Antibody contacts on the helices and loop of an ABM domain

A protein surface that mixes oily and charged groups poses a chemical problem: a binder has to cover the nonpolar parts while giving new partners to any polar groups it strips of water. The target here, an ABM domain-containing protein from Phaeosphaeriaceae, offered such a surface, with helices, a loop and a strand carrying methionine, leucine and phenylalanine among lysines and glutamates. All structures and outcomes below were computed rather than measured, and real binding may differ.

The target sequence: MAASATPQAAITTSVHVKVIVDPVNTAAFLAALKRAQTVVTALPESVSWELYHKPEAPGEFRYTENWNASLEWIMAAAAENEACQEYFATTEKMLIKPREMEVWTRMDGDGWVVLKE

The starting antibody Fv: VH: DVQLQESGPSLVKPSQTLSLTCSVTGDSITSNWYSWIRKFPGNRLEYMGYVFSDGDINYNPSLKSRISITRDTSKNQYYLDLNSVTTEDTATYYCANQAPDYWGQGTLVTVSA VL: DIVLTQSPATLSVTPGNSVSLSCRASQSVLFNLHWYQQKSHESPRLLIKAAFRRASGIPSRFSGSGSGTDFTLSINSVETEDFGMYFCQQESADGSTFGGGTKLEIK

In silico complex, binder last:
């Protein structure tokens, strides 16, 4: 089995966010989210970022941010970043329910991390 | 500007149903989620329930057997019914929109024989 | 239920000095923590949304920090109009809870 071709940055924090928007706001929501994603993924501490949707549930999204940083650092960076603050403020009116957010730690070791090439 | 106004009786007898109305102007009650919150003597705040943009409802588990929240989108109003009240339900009742943050001025409801 | 514990219960301060108010959650609430001010005979007023975002019209002397379970409201150079009650709130689609409050009073 070939090992990963490129060393992967350590991931200490995984943030999982579920949002449910009124489907009529989908295009505007995705535009605001893309602007935030761009600023977030430009940070060296950002390791990966993915967006998921459910085709059978229009307006429902989940995004995952993997970071090489503590949760405290991540929240402080978001507090100082105008693009992140604008995203929260702009999209707040698009939601039909409060955002659901979870934080997870990646289990490193014992082969639980498998990166394919 | 969004404005919220509570209305209803200021005095309710024990074992009766407390019924309040929140009238909303400046925004549609289907554009956000709205809540009922009460403040007891002694400055403790208690969340009672939400009505979400899609009409779904969340209730505080401690009140779930006695509470009903409904809405009338044509009047842009939502309602609180609290059944079987006791003197411990004496509080100032607020309606609120918590994204963005707008609160009514509050209405004191006293439960007394 | 998520329990929010605010400390101290009462905080006495001389105007011009800075203070920090604590809110601790029984489990992680990430950014879903809000701070309110309530003065006597008034409705609560939002100060900080989502742990760090100052609400419109709130002076820059107010700031929020923290994450997960430990949150702080800081007031730099307290002014006489800042005295009153301060509450934290967690909010989710599964419900909401409030902390017991901190009374900020003149020393």
């Amino acid at each position: 089995m070939a090992a990963s071709a490129t060393p992967q940055a350590a991931i200490t924090t995984s943030v999982h966010v579920k949002v449910i928007v009124d489907p009529v706001n989908t295009a505007a929501f995705l535009a605001a989210l893309k602007r935030a994603q761009t600023v977030v993924t430009a940070l060296p501490e950002s390791v990966s970022w993915e967006l998921y949707h459910k085709p059978e549930a229009p307006g429902e999204f989940r995004y995952t941010e993997n970071w090489n940083a503590s949760l405290e650092w991540i929240m402080a960076a978001a507090a100082e970043n105008e693009a992140c603050q604008e995203y929260f403020a702009t999209t707040e009116k698009m939601l039909i329910k409060p955002r659901e957010m979870e934080v997870w730690t990646r289990m490193d070791g014992d082969g639980w991390v498998v990166l394919k090439e | 500007d969004v404005q919220l106004q509570e209305s209803g009786p200021s005095l309710v007898k024990p074992s009766q149903t407390l019924s309040l109305t929140c009238s909303v102007t400046g925004d549609s009650i289907t554009s956000n989620w709205y809540s009922w919150i009460r403040k007891f003597p002694g400055n403790r705040l208690e969340y009672m329930g939400y009505v979400f943009s899609d009409g779904d409802i969340n209730y505080n588990p401690s009140l779930k057997s006695r509470i009903s929240i409904t809405r009338d989108t044509s009047k842009n109003q939502y309602y609180l019914d609290l059944n079987s009240v006791t003197t411990e339900d004496t509080a100032t009742y607020y309606c609120a929109n918590q994204a963005p943050d707008y609160w009514g001025q509050g209405t004191l409801v006293t439960v007394s024989a | 239920d998520i329990v929010l514990t605010q400390s101290p219960a009462t905080l006495s301060v001389t105007p011009g000095n800075s203070v920090s108010l604590s809110c601790r959650a029984s489990q992680s609430v990430l950014f879903n923590l809000h701070w309110y001010q309530q003065k006597s005979h008034e409705s609560p007023r939002l100060l900080i949304k989502a742990a760090f975002r100052r609400a419109s019209g709130i002076p820059s002397r107010f700031s929020g920090s923290g994450s997960g379970t430990d949150f702080t409201l800081s007031i730099n150079s307290v002014e006489t109009e800042d005295f009153g009650m301060y509450f934290c709130q967690q909010e989710s689609a599964d419900g909401s809870t409030f902390g017991g409050g901190t009374k900020l009073e003149i020393k």

Numbering runs sequentially along each chain and follows no antibody scheme. Antibody residues are marked VH or VL, and unmarked residues belong to the target. Each mutant was made from and compared with the parent sequence, the best design up to that point, and its mutations were carried forward only if it scored above that parent.

1. The first mutant was VH D54->E + VL F52->V. In the starting design, VH D54 lay against I96 in the target loop, and VL F52 touched the helical A79. The predicted effect was strongly negative. The antibody could not be placed reliably on the target, so there were no new contacts to show whether the longer acid or the smaller hydrophobic group was responsible.

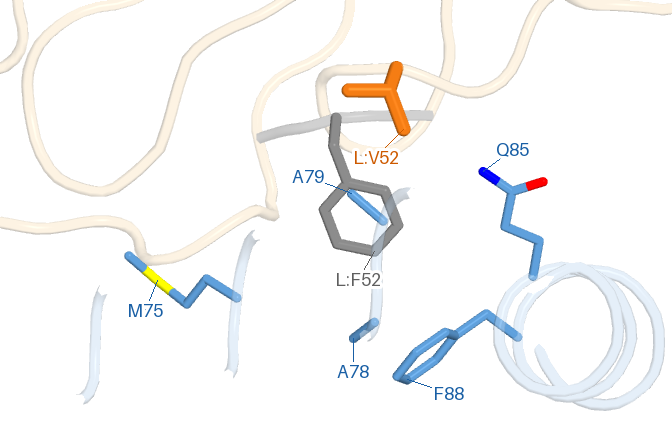
VL F52->V near target M75, A78, A79 and F88, with the old side chain in gray, the new one in orange and the target residues in blue. Dashes in these pictures mark polar contacts in a single prediction; the text goes by what most predictions agree on, which may be fewer bonds.

2. VH W33->L + VL N32->Y replaced a tryptophan that covered L95, I96, K97 and P98, and an asparagine that hydrogen-bonded to the backbone of R99. This mutant scored far below the parent sequence, and its binding geometry was uncertain. Leucine lacks the broad face of an indole, and tyrosine cannot put a polar group where a short amide does, so either change could have loosened the modelled hold on the loop.

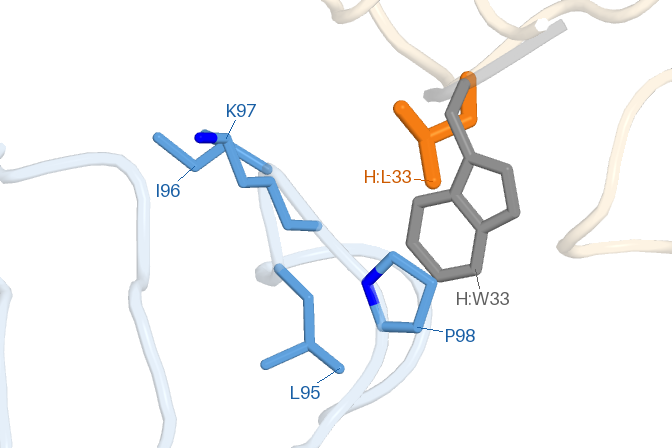
VH W33->L, overlaid on the parent's pose beside target L95, I96, K97 and P98.

3. Next came VL L30->V + VL F31->G + VL A50->F. The leucine had touched L71 and the strand residues M101, E102 and V103, the phenylalanine had rested on M75 and M101, and the alanine had no consistent partner. The predicted effect was positive, and all three mutations entered the parent sequence. VL V30 kept the strand contacts, VL G31 only grazed the methionines, and VL F50 met F88. VL K49 also settled against its salt-bridge partner, E92. Removing one ring may have made room for another in a more useful place, though no mutation was tested alone.

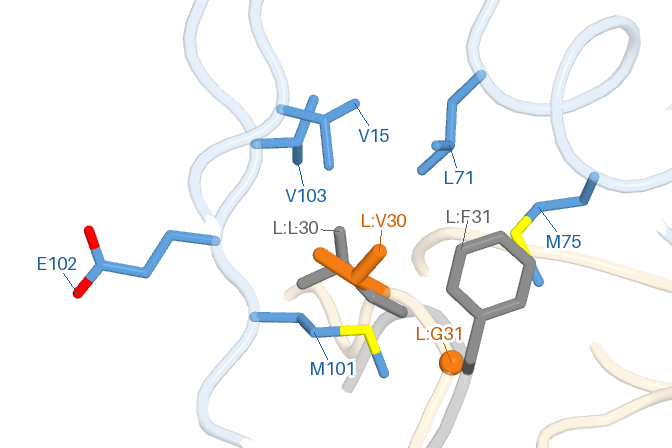
VL L30->V + VL F31->G beside target L71, M75, M101, E102 and V103.

4. VH F52->Y + VL K49->N + VL F52->A altered a ring lying on K97 and P98, the lysine paired with E92, and a ring that by now covered M75, A78, A79 and F88. The mutant scored below the parent sequence. VH Y52 kept the same loop contacts, but VL N49 scarcely reached E92 and VL A52 only brushed A79. Losing both a salt bridge and nonpolar cover over the helices was the likely cost.

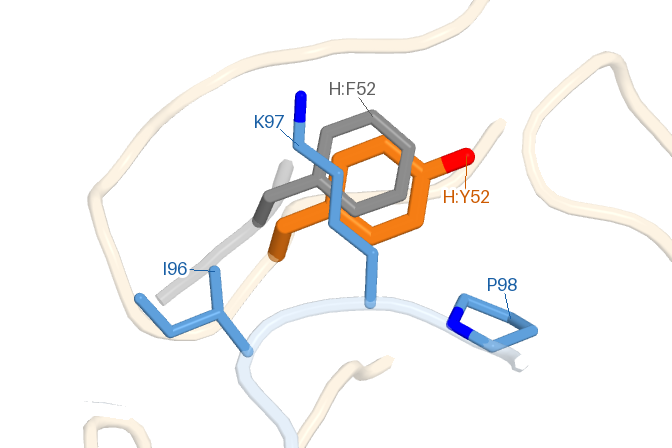
VH F52->Y beside target I96, K97 and P98.

5. In VH S53->Q + VH A99->V + VL S28->D, the original residues had leaned on I96, leaned on E92 and grazed V103, respectively. The result fell far below the parent sequence, with no dependable arrangement of the complex. Larger side chains at two close VH contacts may have caused crowding, but there were no contacts to confirm this.

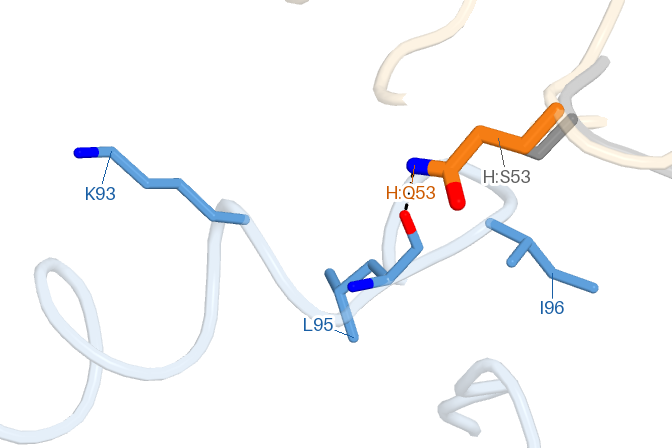
VH S53->Q near target K93, L95 and I96.

6. This mutant combined VH Q98->E + VL F50->L + VL R53->G + VL S92->T. Beforehand, VH Q98 had brushed E92, VL F50 had rested on F88, VL R53 had formed a salt bridge with E92, and VL S92 had just reached P98. The predicted effect was about neutral, and the parent sequence was retained. The arginine's bridge vanished and VH E98 put a negative charge near E92, while VL L50 touched F88 and R99 and VL V30 reached L71. Added packing may have offset poorer electrostatics, or that bridge may have been worth little.

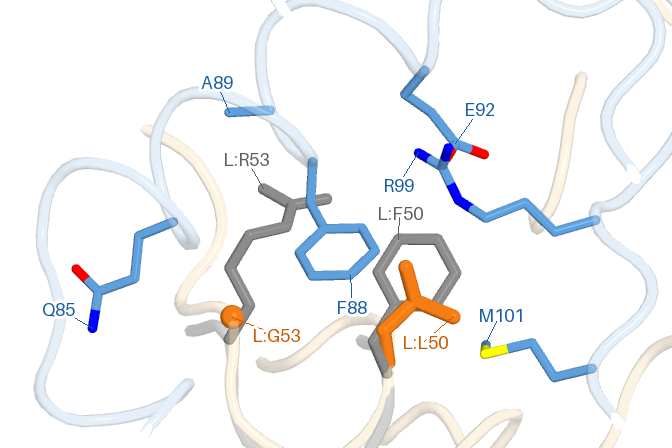
VL F50->L + VL R53->G among target F88, E92, R99 and M101.

7. VH S53->P + VL E91->R + VL S92->D changed a serine lying against I96, a glutamate lying against P98 and a serine at the fringe of P98. A large negative effect was predicted, and no trustworthy complex emerged. Proline restricts the backbone and removes its NH, while the VL mutations rearranged charge beside the target loop. The cause could not be assigned among them.

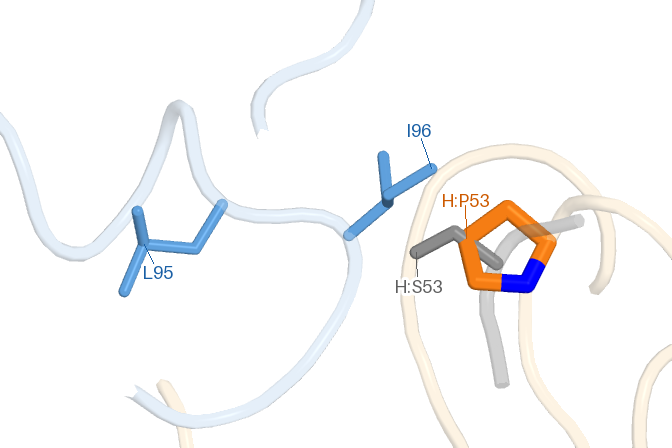
VH S53->P beside target L95 and I96.

8. VH W33->Y + VH F52->Y exchanged two aromatic residues, the first spanning L95 through P98 and the second touching K97 and P98. The pair scored below the parent sequence. Both tyrosines contacted K97 and P98, but VH Y33 no longer covered L95 or I96, and VL A93 shifted from K97 to E100. The smaller ring at VH 33 probably shielded too little of the loop, although a cost from VH Y52 could not be excluded.

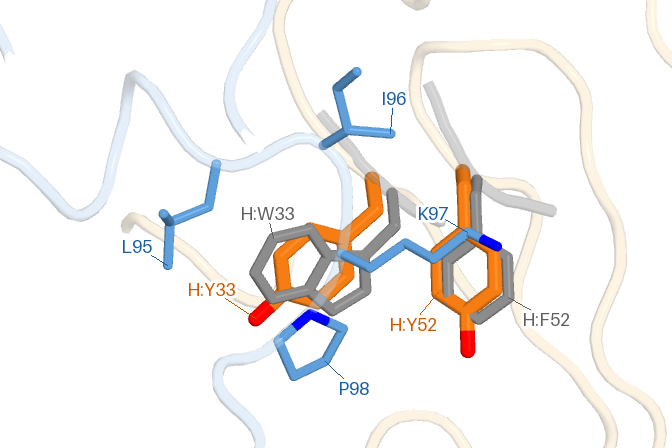
VH W33->Y + VH F52->Y along target L95, I96, K97 and P98.

9. The next mutant was VH F52->Q + VL F52->I + VL R53->W + VL S92->N. VH F52 had touched K97 and P98, VL F52 had covered M75, A78, A79 and F88, VL R53 had paired with E92, and VL S92 had grazed P98. It scored above the parent sequence and took its place. VL W53 spread across A78, A79, C84, Q85 and F88 and hydrogen-bonded to the backbone of A78, while VL I52 kept M75, A78 and A79. VH Q52 retained K97, and VL N92 brushed R99 and E100. Elsewhere, VH Y50 gained K97 and P98 and VH W33 gained E92, while the losses included a salt bridge from VH D56 to K97. An indole suits a patch of small side chains, offering a flat face and an NH for an accessible carbonyl, so VL W53 plausibly contributed to the group's gain.

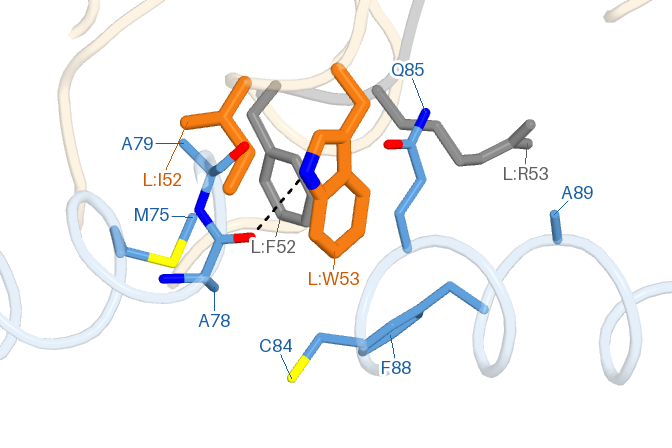
VL R53->W + VL F52->I beside target M75, A78, A79, C84, Q85 and F88.

10. VH N32->G + VL G95->T involved an asparagine that only skimmed K93 and a glycine with no regular target contact. The predicted effect was positive, and both mutations were carried forward. VH G32 lightly touched K93, L95 and I96, and VL T95 still had no steady partner, but the neighboring VL D94 gained a salt bridge with K97. The mutated residues' own contacts explained little, so the benefit may have come from reshaping the antibody's loops.

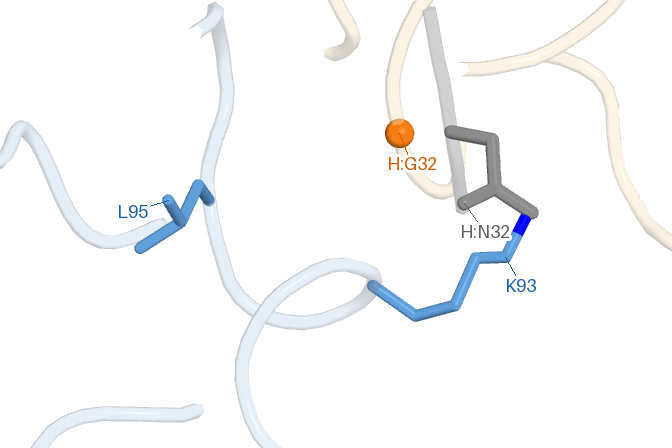
VH N32->G near target K93 and L95.

11. In VH S31->H + VH D101->Y + VL N92->E, the serine had grazed K93 and the aspartate had sat near the like-charged E92. The asparagine, in the current parent sequence, lay against M101 and hydrogen-bonded to its backbone. The mutant scored far below that parent. VH Y101 contacted E92 and K93, VH H31 brushed D22, L95 and I96, and VH D54 paired with K97. However, VL E92 lost contact with the target, a salt bridge from VH D27 to K93 disappeared, and VH W33 left E92. A glutamate side chain cannot normally donate a hydrogen bond as an amide can, which may explain part of the loss.

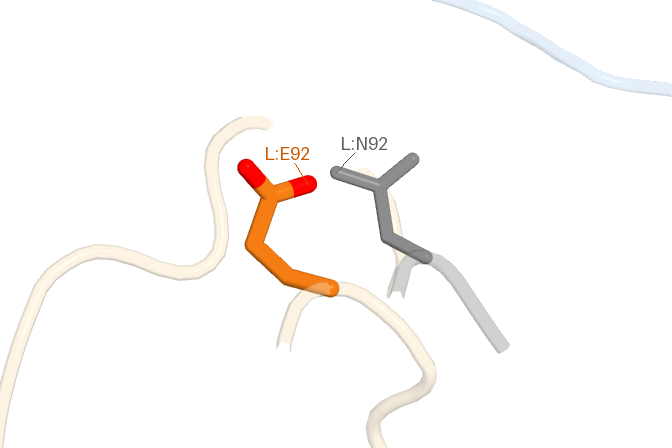
VL N92->E, with the parent antibody overlaid on the mutant's pose and no target residue near enough to draw.

12. VL V30->L + VL W53->R + VL N92->T replaced the valine on L71 and the strand, the tryptophan on the helical patch, and the asparagine bonded to M101. Here the predicted effect was strongly negative. VL L30 traded E102 for M75, VL R53 touched only A89 without recovering its earlier salt bridge, and VL T92 merely skimmed P98 and R99. The bond from VL N32 to R99 also went. Reduced helix coverage and fewer hydrogen bonds to the target backbone probably acted together.

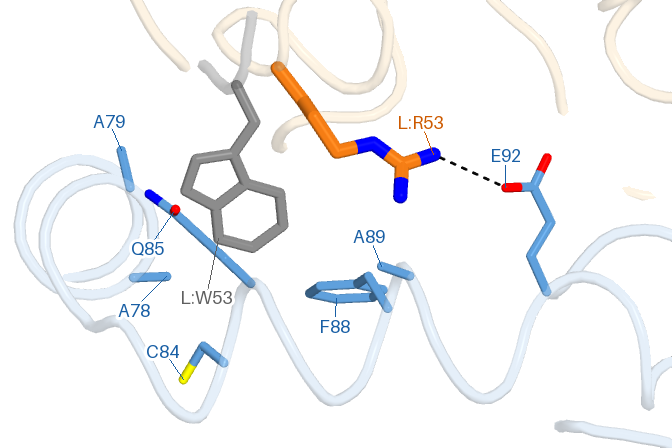
VL W53->R among target A78, A79, F88, A89 and E92.

13. VH S53->Y + VH D101->L + VL I52->D followed. The serine had touched I96 and shared a main-chain hydrogen bond with it, the aspartate had been near E92, and the isoleucine had covered M75, A78 and A79. This combination scored far below the parent sequence. VH Y53 reached D22, P23 and I96 but lost the hydrogen bond, and VH L101 found no stable partner. VL D52 made only glancing contacts, and VL W53 lost its bond to A78. A carboxylate beside a nonpolar patch was probably costly, as was the disturbed backbone pairing.

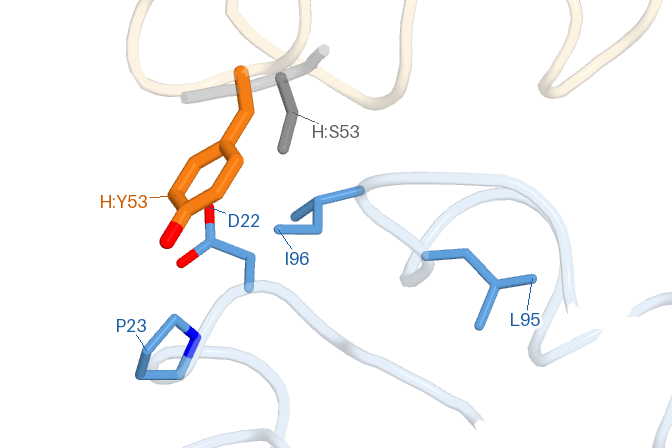
VH S53->Y near target D22, P23, L95 and I96.

14. In VH G32->P + VH N97->V + VL G31->W + VL W53->G, VH G32 had brushed K93, L95 and I96, VH N97 had lacked a steady contact, VL G31 had grazed M75 and M101, and VL W53 had covered the helical patch. The predicted effect was large and negative. VL W31 contacted V15, L71, M75, F88 and M101, but none of the other new residues engaged the target consistently. VH S31 gained a hydrogen bond to D22, whereas the VH D27 salt bridge and the VH S53 backbone pairing were lost. The new tryptophan's packing apparently could not make up for what was removed or displaced.

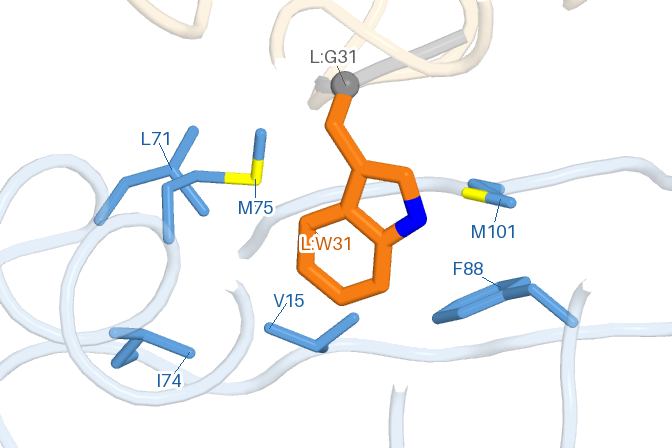
VL G31->W among target V15, L71, M75, F88 and M101.

15. VH S53->F + VH Q98->G changed the serine paired with I96 and a glutamine that now hydrogen-bonded to the backbone of E92. The mutant scored below the parent sequence. VH F53 lay on D22 and I96 without the main-chain bond, and VH G98 made no lasting contact. VH W33, VH Q52 and VL W53 also lost some packing. As with tyrosine at VH 53, added bulk seemed a poor exchange for backbone hydrogen bonding, though neither ring was tested alone.

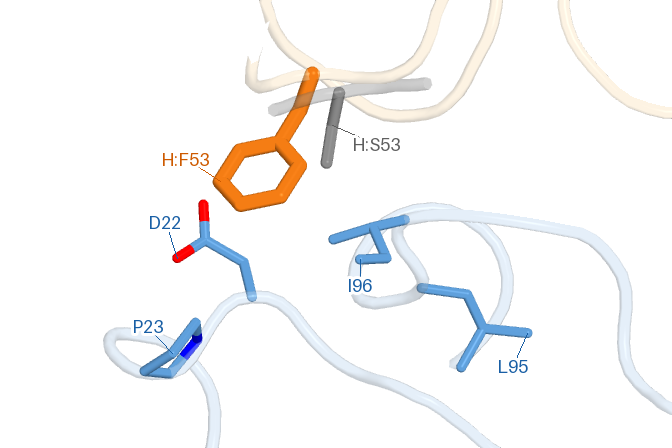
VH S53->F near target D22, P23, L95 and I96.

The best design overall was mutant 10, which also carried the mutations of mutants 3 and 9. It scored far above the starting design, and its interface was predicted with confidence.

Its sequence: VH: DVQLQESGPSLVKPSQTLSLTCSVTGDSITSGWYSWIRKFPGNRLEYMGYVQSDGDINYNPSLKSRISITRDTSKNQYYLDLNSVTTEDTATYYCANQAPDYWGQGTLVTVSA VL: DIVLTQSPATLSVTPGNSVSLSCRASQSVVGNLHWYQQKSHESPRLLIKFAIWRASGIPSRFSGSGSGTDFTLSINSVETEDFGMYFCQQENADTSTFGGGTKLEIK

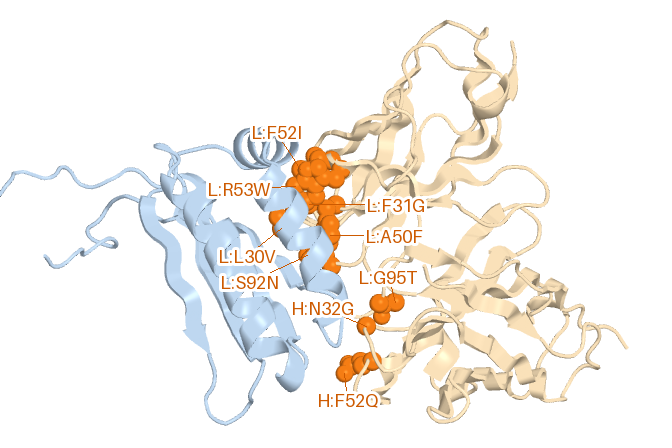
The whole final complex, with the target in pale blue, the antibody in pale orange and the side chains that differ from the start as orange spheres.

On the target's helices, the predictions favored broad nonpolar cover: tryptophan at VL 53, which also bonded to the A78 backbone, isoleucine at VL 52, and phenylalanine or perhaps leucine at VL 50 against F88. Along the loop and strand, they favored tryptophan at VH 33, tyrosine at VH 50 and the compact pair VL V30 and VL G31. Polar residues held the target backbone, with VH S53 at I96, VH Q98 at E92, VL N32 at R99 and VL N92 at M101. Opposite charges completed the interface, with VL K49 meeting E92, VH D27 meeting K93 and VL D94 meeting K97.

The predictions disfavored mutants that shrank VH W33, put a larger residue or proline at VH 53, placed a small or acidic residue at VL 52, or introduced an acid at VL 92. Because the mutations always came in groups, each of these preferences remained an inference. Taken together, they pointed toward adding nonpolar contact where it left the hydrogen bonds to the target's backbone intact.